Designing a minibinder against a Microcoleaceae lysozyme inhibitor LprI N-terminal domain-containing protein

Target sequence, possibly a single domain of the protein: MSFKSSKTGKHLLLTGLVVSLGLWATPATSQTTATDSQVTAFVEALRQAAPPQSNNDGMYSAWQVLPGIIPDWTKRCTGQQLTAAQFEADATAARNTVTCIARRELNNQMQARGNNQAAAVRGAACWWMTGKYDGCNSGFQAQYVQKVVNVYQQQVSGSSQR

Starting minibinder, 63 residues: MSISEKEKKEKLKKILDKAGLSEDIKEEIAEKVLKYIKENDADIEDFKNPKALLFAYKMLKEQ

In silico complex, binder last:
Amino acid sequence: MSFKSSKTGKHLLLTGLVVSLGLWATPATSQTTATDSQVTAFVEALRQAAPPQSNNDGMYSAWQVLPGIIPDWTKRCTGQQLTAAQFEADATAARNTVTCIARRELNNQMQARGNNQAAAVRGAACWWMTGKYDGCNSGFQAQYVQKVVNVYQQQVSGSSQR
Amino acid sequence: MSISEKEKKEKLKKILDKAGLSEDIKEEIAEKVLKYIKENDADIEDFKNPKALLFAYKMLKEQ
């Protein structure tokens, strides 16, 4: 129905207040799926937290993906299986592939963490580094995850212009 | 290098076997990351996956 016709700033919004009473009963709204903007911010955070591309370093693209998973990820995400060399050479395919995988993992953690967006990004970043959603609470892993969370938050705070 | 340090180095090099790197590069990565671990009292278990090991190496090399 016309819950929101987001038409106008004038009705501030008693609509908002009424909705808040009902919204605690509709958990599927913002808790289950990351928005495109959130996924984009997370993908950019992964890029900024990755070390620079360089030749012959065992990792590929601006996201520094390990070669063993590239054929499977590219086939799953784009329909076209790429070698690591093809992935390195095609920044658009790399971004689309990473976005596909990152969306999956961020959605999983948004669902698991509810409205705690920072915790969801932390869990997804931990998985990106280790393959596990937990266990990044100290040392190198914690430093990495905190870097990703920090960049993510900068990207979503309204300073991000894509 | 002590026997224990040599064993740690070989463990790190083995983690890199799937990354398609030459033996010389694996040796350099393992040595540099192991030095970082020792100097910072870091936990070698944090580097049991190839991404963590390679990320650490590249960040150290860029300094």

The site combines a target loop running from A50 to L66 with a helical patch containing W128, M129, F140 and Y144. The binder's third helix spans both, setting F55 among mostly hydrophobic side chains and pairing K58 with target D57. All structures and binding outcomes here are computed rather than measured. Each mutant is made from the current lead, initially the starting design.

1. A19D with L54V versus the current lead: predicted binding is far weaker. Binder D19, in a loop, gains a backbone hydrogen bond with target G68, while V54 in helix 3 touches target M59 and now L66. However, the pose shifts, separating binder F55 from target Q64 and breaking the bond from binder K58 to target S54. That rearrangement may outweigh the gains.

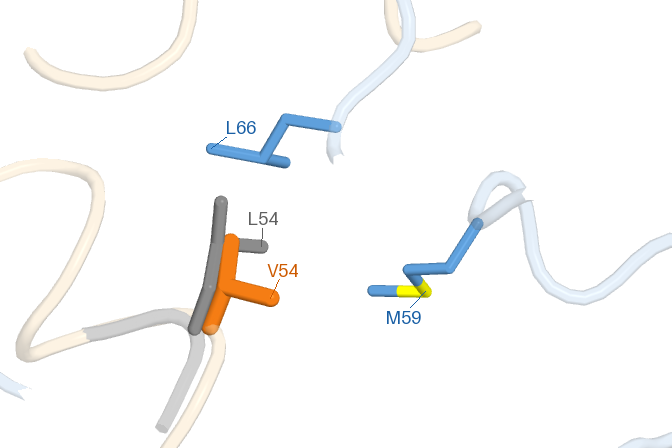
L54V beside target M59 and L66, with the old binder laid onto the new pose, the old side chain gray, the new one orange and target residues blue. In every panel, a dashed line is a polar contact in that particular model; a bond that most other predictions lack is treated as absent in the text.

2. Predicted binding with I25L and A56G worsens sharply. Binder position 25, in helix 2, only grazes target N56 either way. Glycine at 56 removes the methyl group resting against target F140 and could also destabilize helix 3, making it the likelier cause.

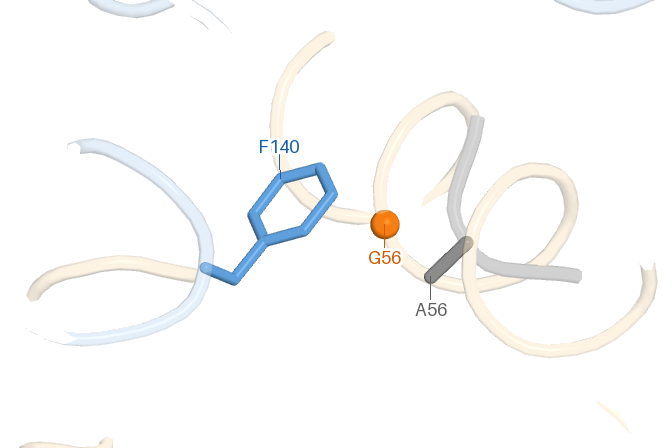
A56G beside target F140.

3. When G20D and I25Q are introduced, the modelled complex is tighter. Where the binder's loop glycine had no stable contact, D20 hydrogen-bonds to target Y60, lies against Y60 and P67, and makes a backbone bond with target G58. Binder Q25 bonds to the target N56 backbone. Polar side chains seem to suit this loop, though neither mutation is tested alone. This mutant becomes the current lead.

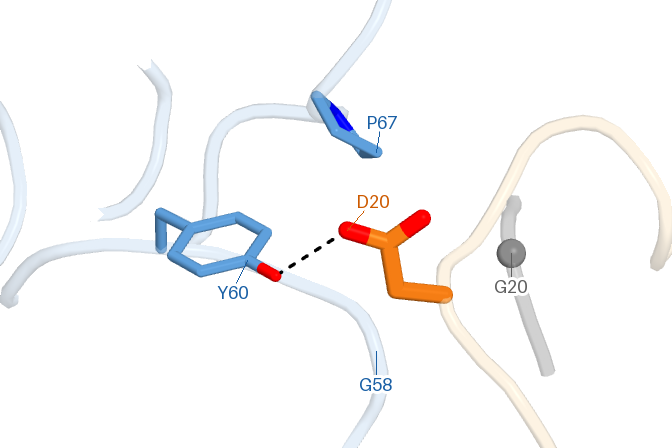
G20D with target G58, Y60 and P67.

4. Should K51R and F55S be made, recognition of the target is expected to deteriorate severely. In helix 3, R51 keeps lysine's contacts with target W128 and M129. Binder F55 had reached target A50, P51, M59, Q64, M129, F140 and Y144, whereas serine retains only M129. Lost packing is a tempting explanation, but this pair cannot separate it from an arginine effect.

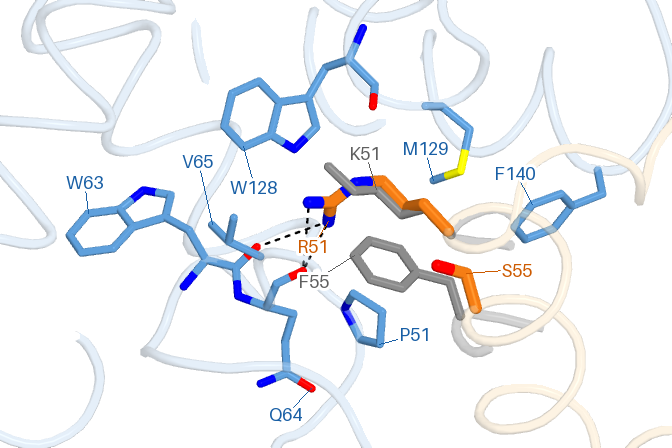
F55S and K51R with target P51, W128, M129 and F140.

5. For the F55D and K58H variant, predicted affinity holds about steady, and the lead stays. Binder D55 also retains only target M129, so lost aromatic packing alone cannot explain the previous result. H58 trades lysine's salt bridge for hydrogen bonds to target N55 and D57, which might compensate.

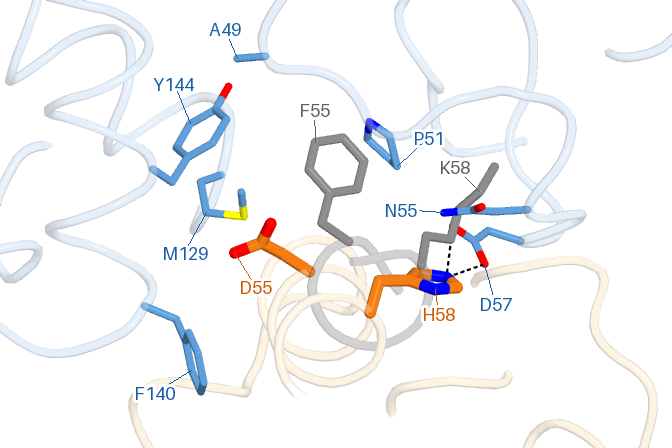
F55D and K58H with target P51, N55, D57, M129 and F140.

6. Q25K with F55W versus the current lead: roughly equivalent in the prediction, so neither is kept. Binder K25 loses the bond to target N56. W55 stays against target P51, M129, F140 and Y144 and bonds to the target A49 backbone. A larger ring apparently fits here, and gains and losses may cancel.

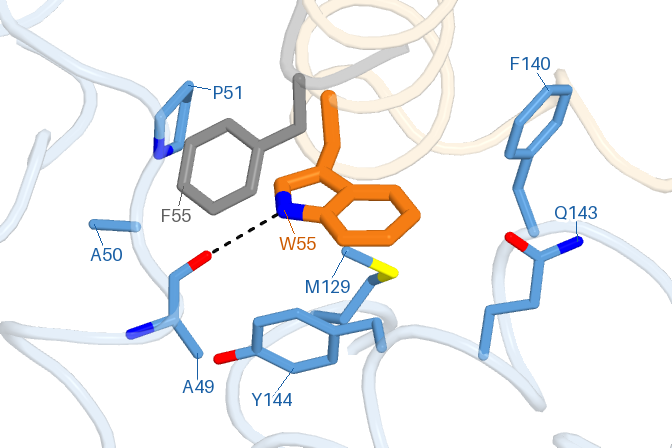
F55W among target A49, P51, M129, F140, Q143 and Y144.

7. Computed binding with L21Y and A52V worsens. Binder loop residue Y21 adds a bond to the target D57 backbone, and V52 in helix 3 extends beyond target M129 to F140 and Q141. Meanwhile, binder D46 loses its bond to target Q141, and binder N49 and K51 lose packing against target T130 and W128, respectively. The added bulk may unsettle its neighbours.

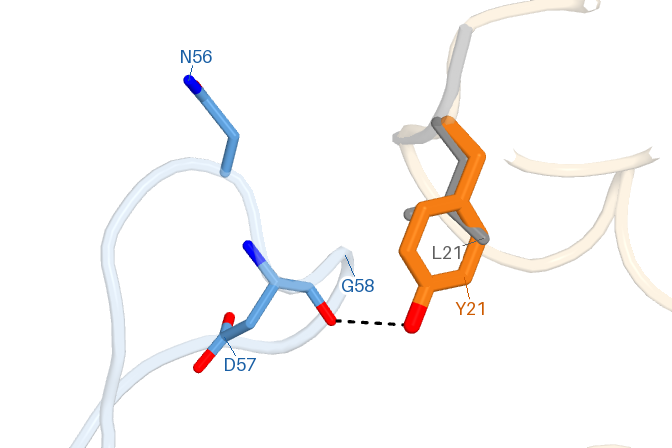
L21Y beside target N56, D57 and G58.

8. When P50M and A52I are introduced, the modelled complex is about as tight as before, leaving the lead unchanged. Binder M50, early in helix 3, touches target L66 as proline did, and I52 gains target F140 and Q141. Binder D20 loses its bonds to target G58 and Y60, possibly offsetting the extra packing.

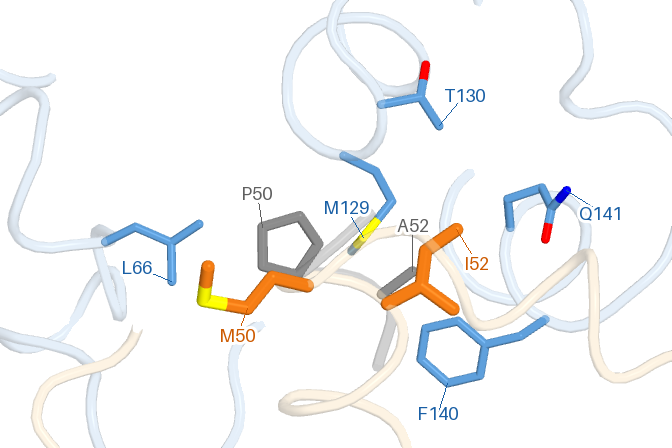
A52I and P50M with target L66, M129, F140 and Q141.

9. Should D20E and K58V be made, predicted recognition deteriorates greatly. The longer E20 still bonds to target Y60 but loses the backbone link to target G58. Binder V58 keeps target P51 while giving up the bond to target P52 and the salt bridge with D57. A short, branched side chain may be poorly suited to this polar position in the helix.

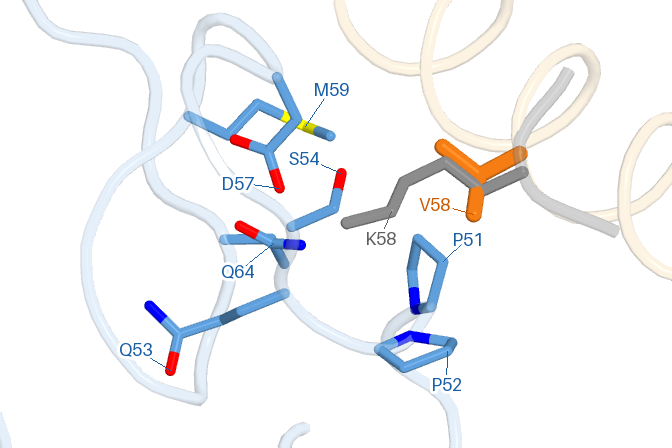
K58V facing target P51, P52, S54 and D57.

10. For the K51R and A52W variant, predicted affinity declines. Binder R51 adds bonds to the backbones of target W63 and Q64, and W52 reaches target F140 and Q141, while binder L21 leaves target D57. The contacts mostly increase, so they do not readily explain the decline.

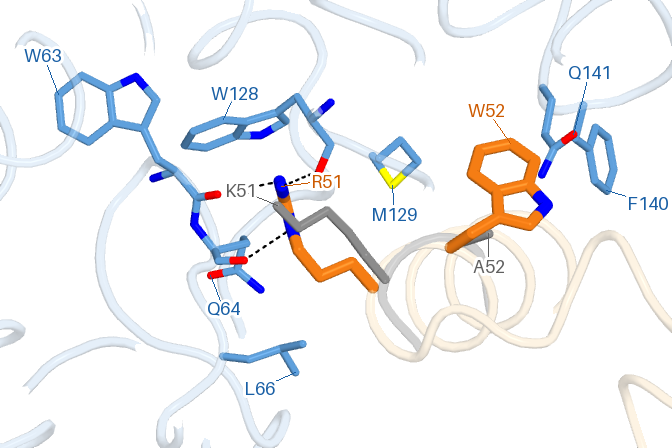
K51R and A52W with target W63, Q64, W128, M129 and F140.

11. L21Q with K51R versus the current lead: far weaker predicted binding. Binder Q21 exchanges leucine's packing against target D57 and G58 for a bond to the D57 backbone. R51 gains a bond to target Q64 but leaves M129, and binder D20 loses its link to target G58. Each mutant containing K51R has fared worse, which makes arginine suspect without isolating it.

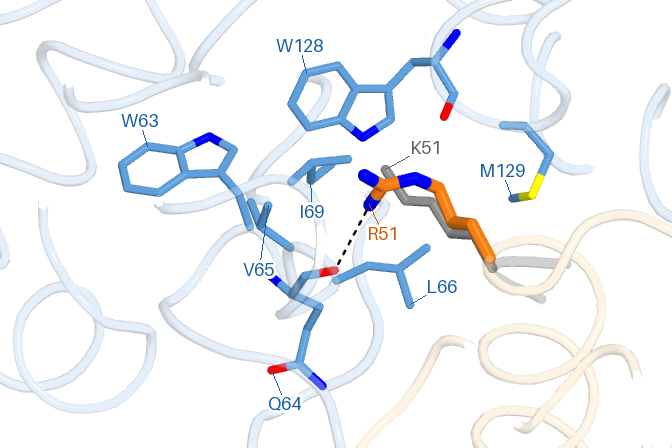
K51R near target Q64, W128 and M129.

12. Predicted binding with N49T and K58Q holds, and the lead is retained. T49, in the loop before helix 3, keeps target T130 and adds a bond to the target M129 backbone. Binder Q58 keeps only target P51. The salt bridge therefore seems dispensable, at least alongside this new bond.

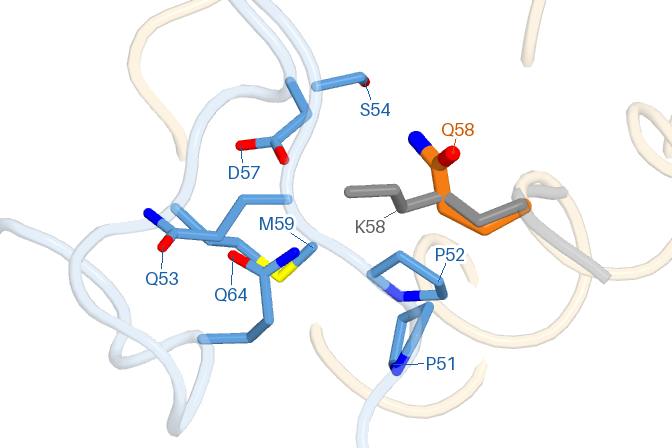
K58Q facing target P51, P52, S54 and D57.

13. When A19Q and A56W are introduced, the modelled complex is weaker. Binder Q19 merely brushes target G58, where alanine sat closely, and W56 meets target F140 without finding new partners. Binder D20 loses its backbone bond to target G58 and its packing against Y60 and P67, so a disturbed loop may outweigh the hydrogen bonds gained elsewhere.

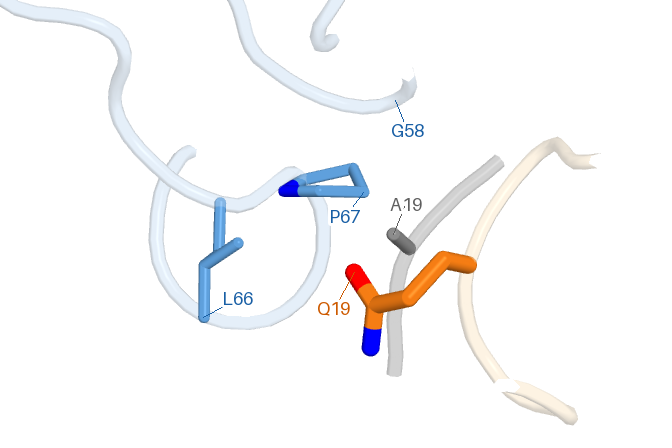
A19Q near target G58, L66 and P67.

14. Should N49Q and P50I be made, recognition is expected to deteriorate steeply. The new side chains keep the same target partners, T130 and L66, although binder D20 loses its bond to target G58. These contacts explain little. Asparagine followed by proline often helps start a helix, so the cost may lie in the binder's own shape.

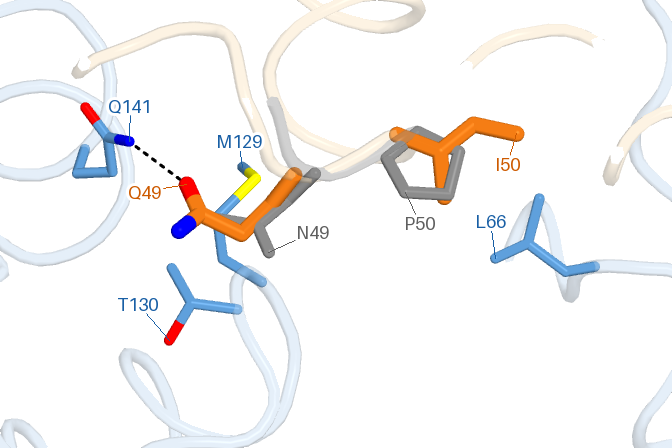
N49Q and P50I with target L66, M129, T130 and Q141.

15. For the A19I and D46F variant, computed affinity is essentially steady, and neither mutation is carried forward. Binder I19 stays against target G58, while loop residue F46 replaces a backbone bond to target Q141 with packing against G135 and Q141. Binder D20 loses its hydrogen bonds, perhaps balanced by a new backbone bond between binder A52 and target M129.

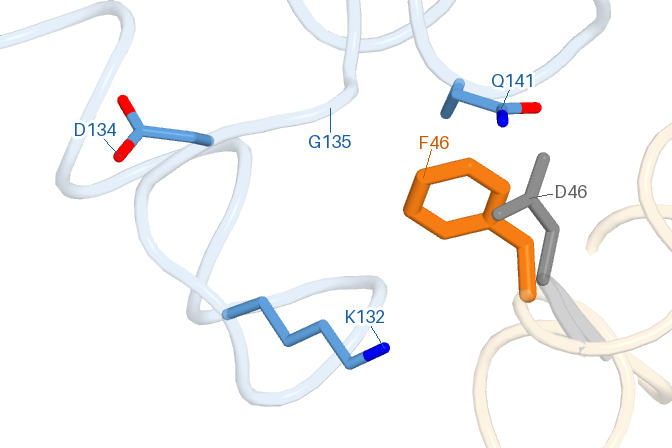
D46F near target G135 and Q141, with the old binder laid onto the new pose.

16. A52T with A56L versus the current lead: stronger predicted binding. Binder T52 reaches target F140 and Q141, as valine, isoleucine and tryptophan did, but also bonds to the target M129 backbone. L56 offers target F140 a larger aliphatic surface. Binder Y36 and K58 gain bonds to target F140 and S54, respectively, while binder D20 loses its link to target G58. Combining compact packing with hydrogen bonding plausibly helps, though the mutations share the credit. This becomes the current lead.

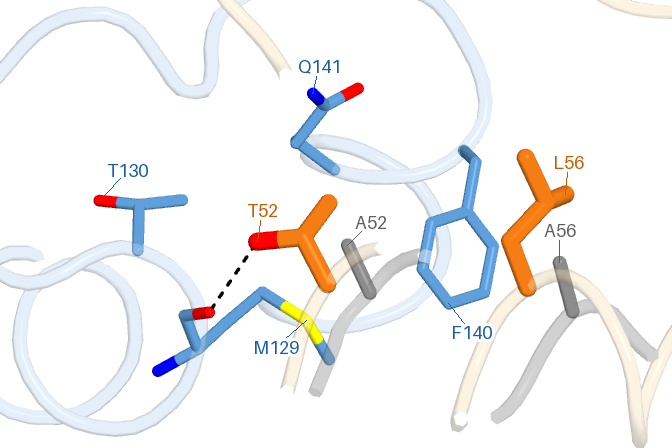
A52T and A56L with target M129, T130, F140 and Q141.

17. Predicted binding with T52A and F55W worsens dramatically. Binder A52 loses the bond to target M129 and only skims that patch, and binder Y36 loses its bond to target F140. W55 keeps phenylalanine's partners. Since tryptophan was tolerated in mutant 6, losing threonine is the likelier cause, although the backgrounds differ.

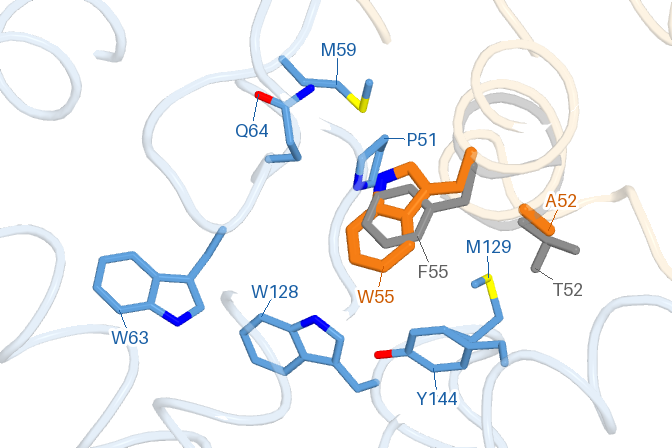
F55W and T52A with target P51, M59, Q64, M129 and Y144.

The best design is mutant 16, carrying G20D, I25Q, A52T and A56L. It is predicted to bind far better than the start, with a confidently modelled interface.

Final sequence: MSISEKEKKEKLKKILDKADLSEDQKEEIAEKVLKYIKENDADIEDFKNPKTLLFLYKMLKEQ

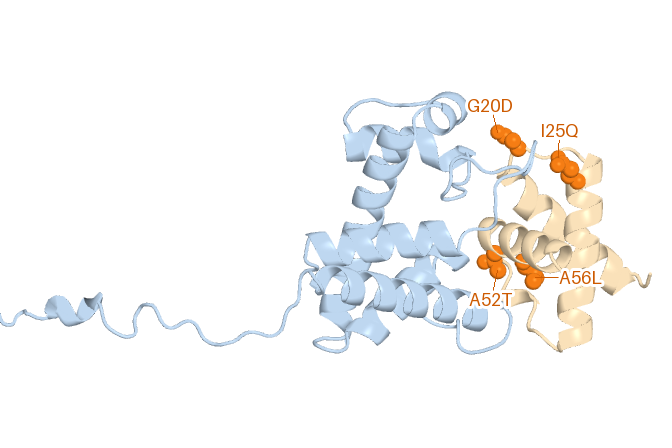
The final complex, with the target pale blue, the binder pale orange and side chains that differ from the start as orange spheres.

The predictions favor a binder whose third helix covers target M129 and F140, with a small hydrogen-bonding threonine at 52 and an aliphatic leucine at 56. Binder F55 supplies the broadest packing and K58 makes polar links to the target loop, although both can be replaced in some combinations without a predicted loss. Along that target loop, the favored binder residues are D20 facing target Y60, Q25 reaching the target N56 backbone, and a nonpolar L21 against target G58.

The predictions also favor keeping binder K51 against target W128. They argue against arginine at 51, glycine at 56, tryptophan at 52 or 56, aspartate or glutamine at 19, and N49Q together with P50I, though each warning comes from paired mutations. Extra contacts alone are a poor guide, so check what a new side chain displaces across the rest of the interface.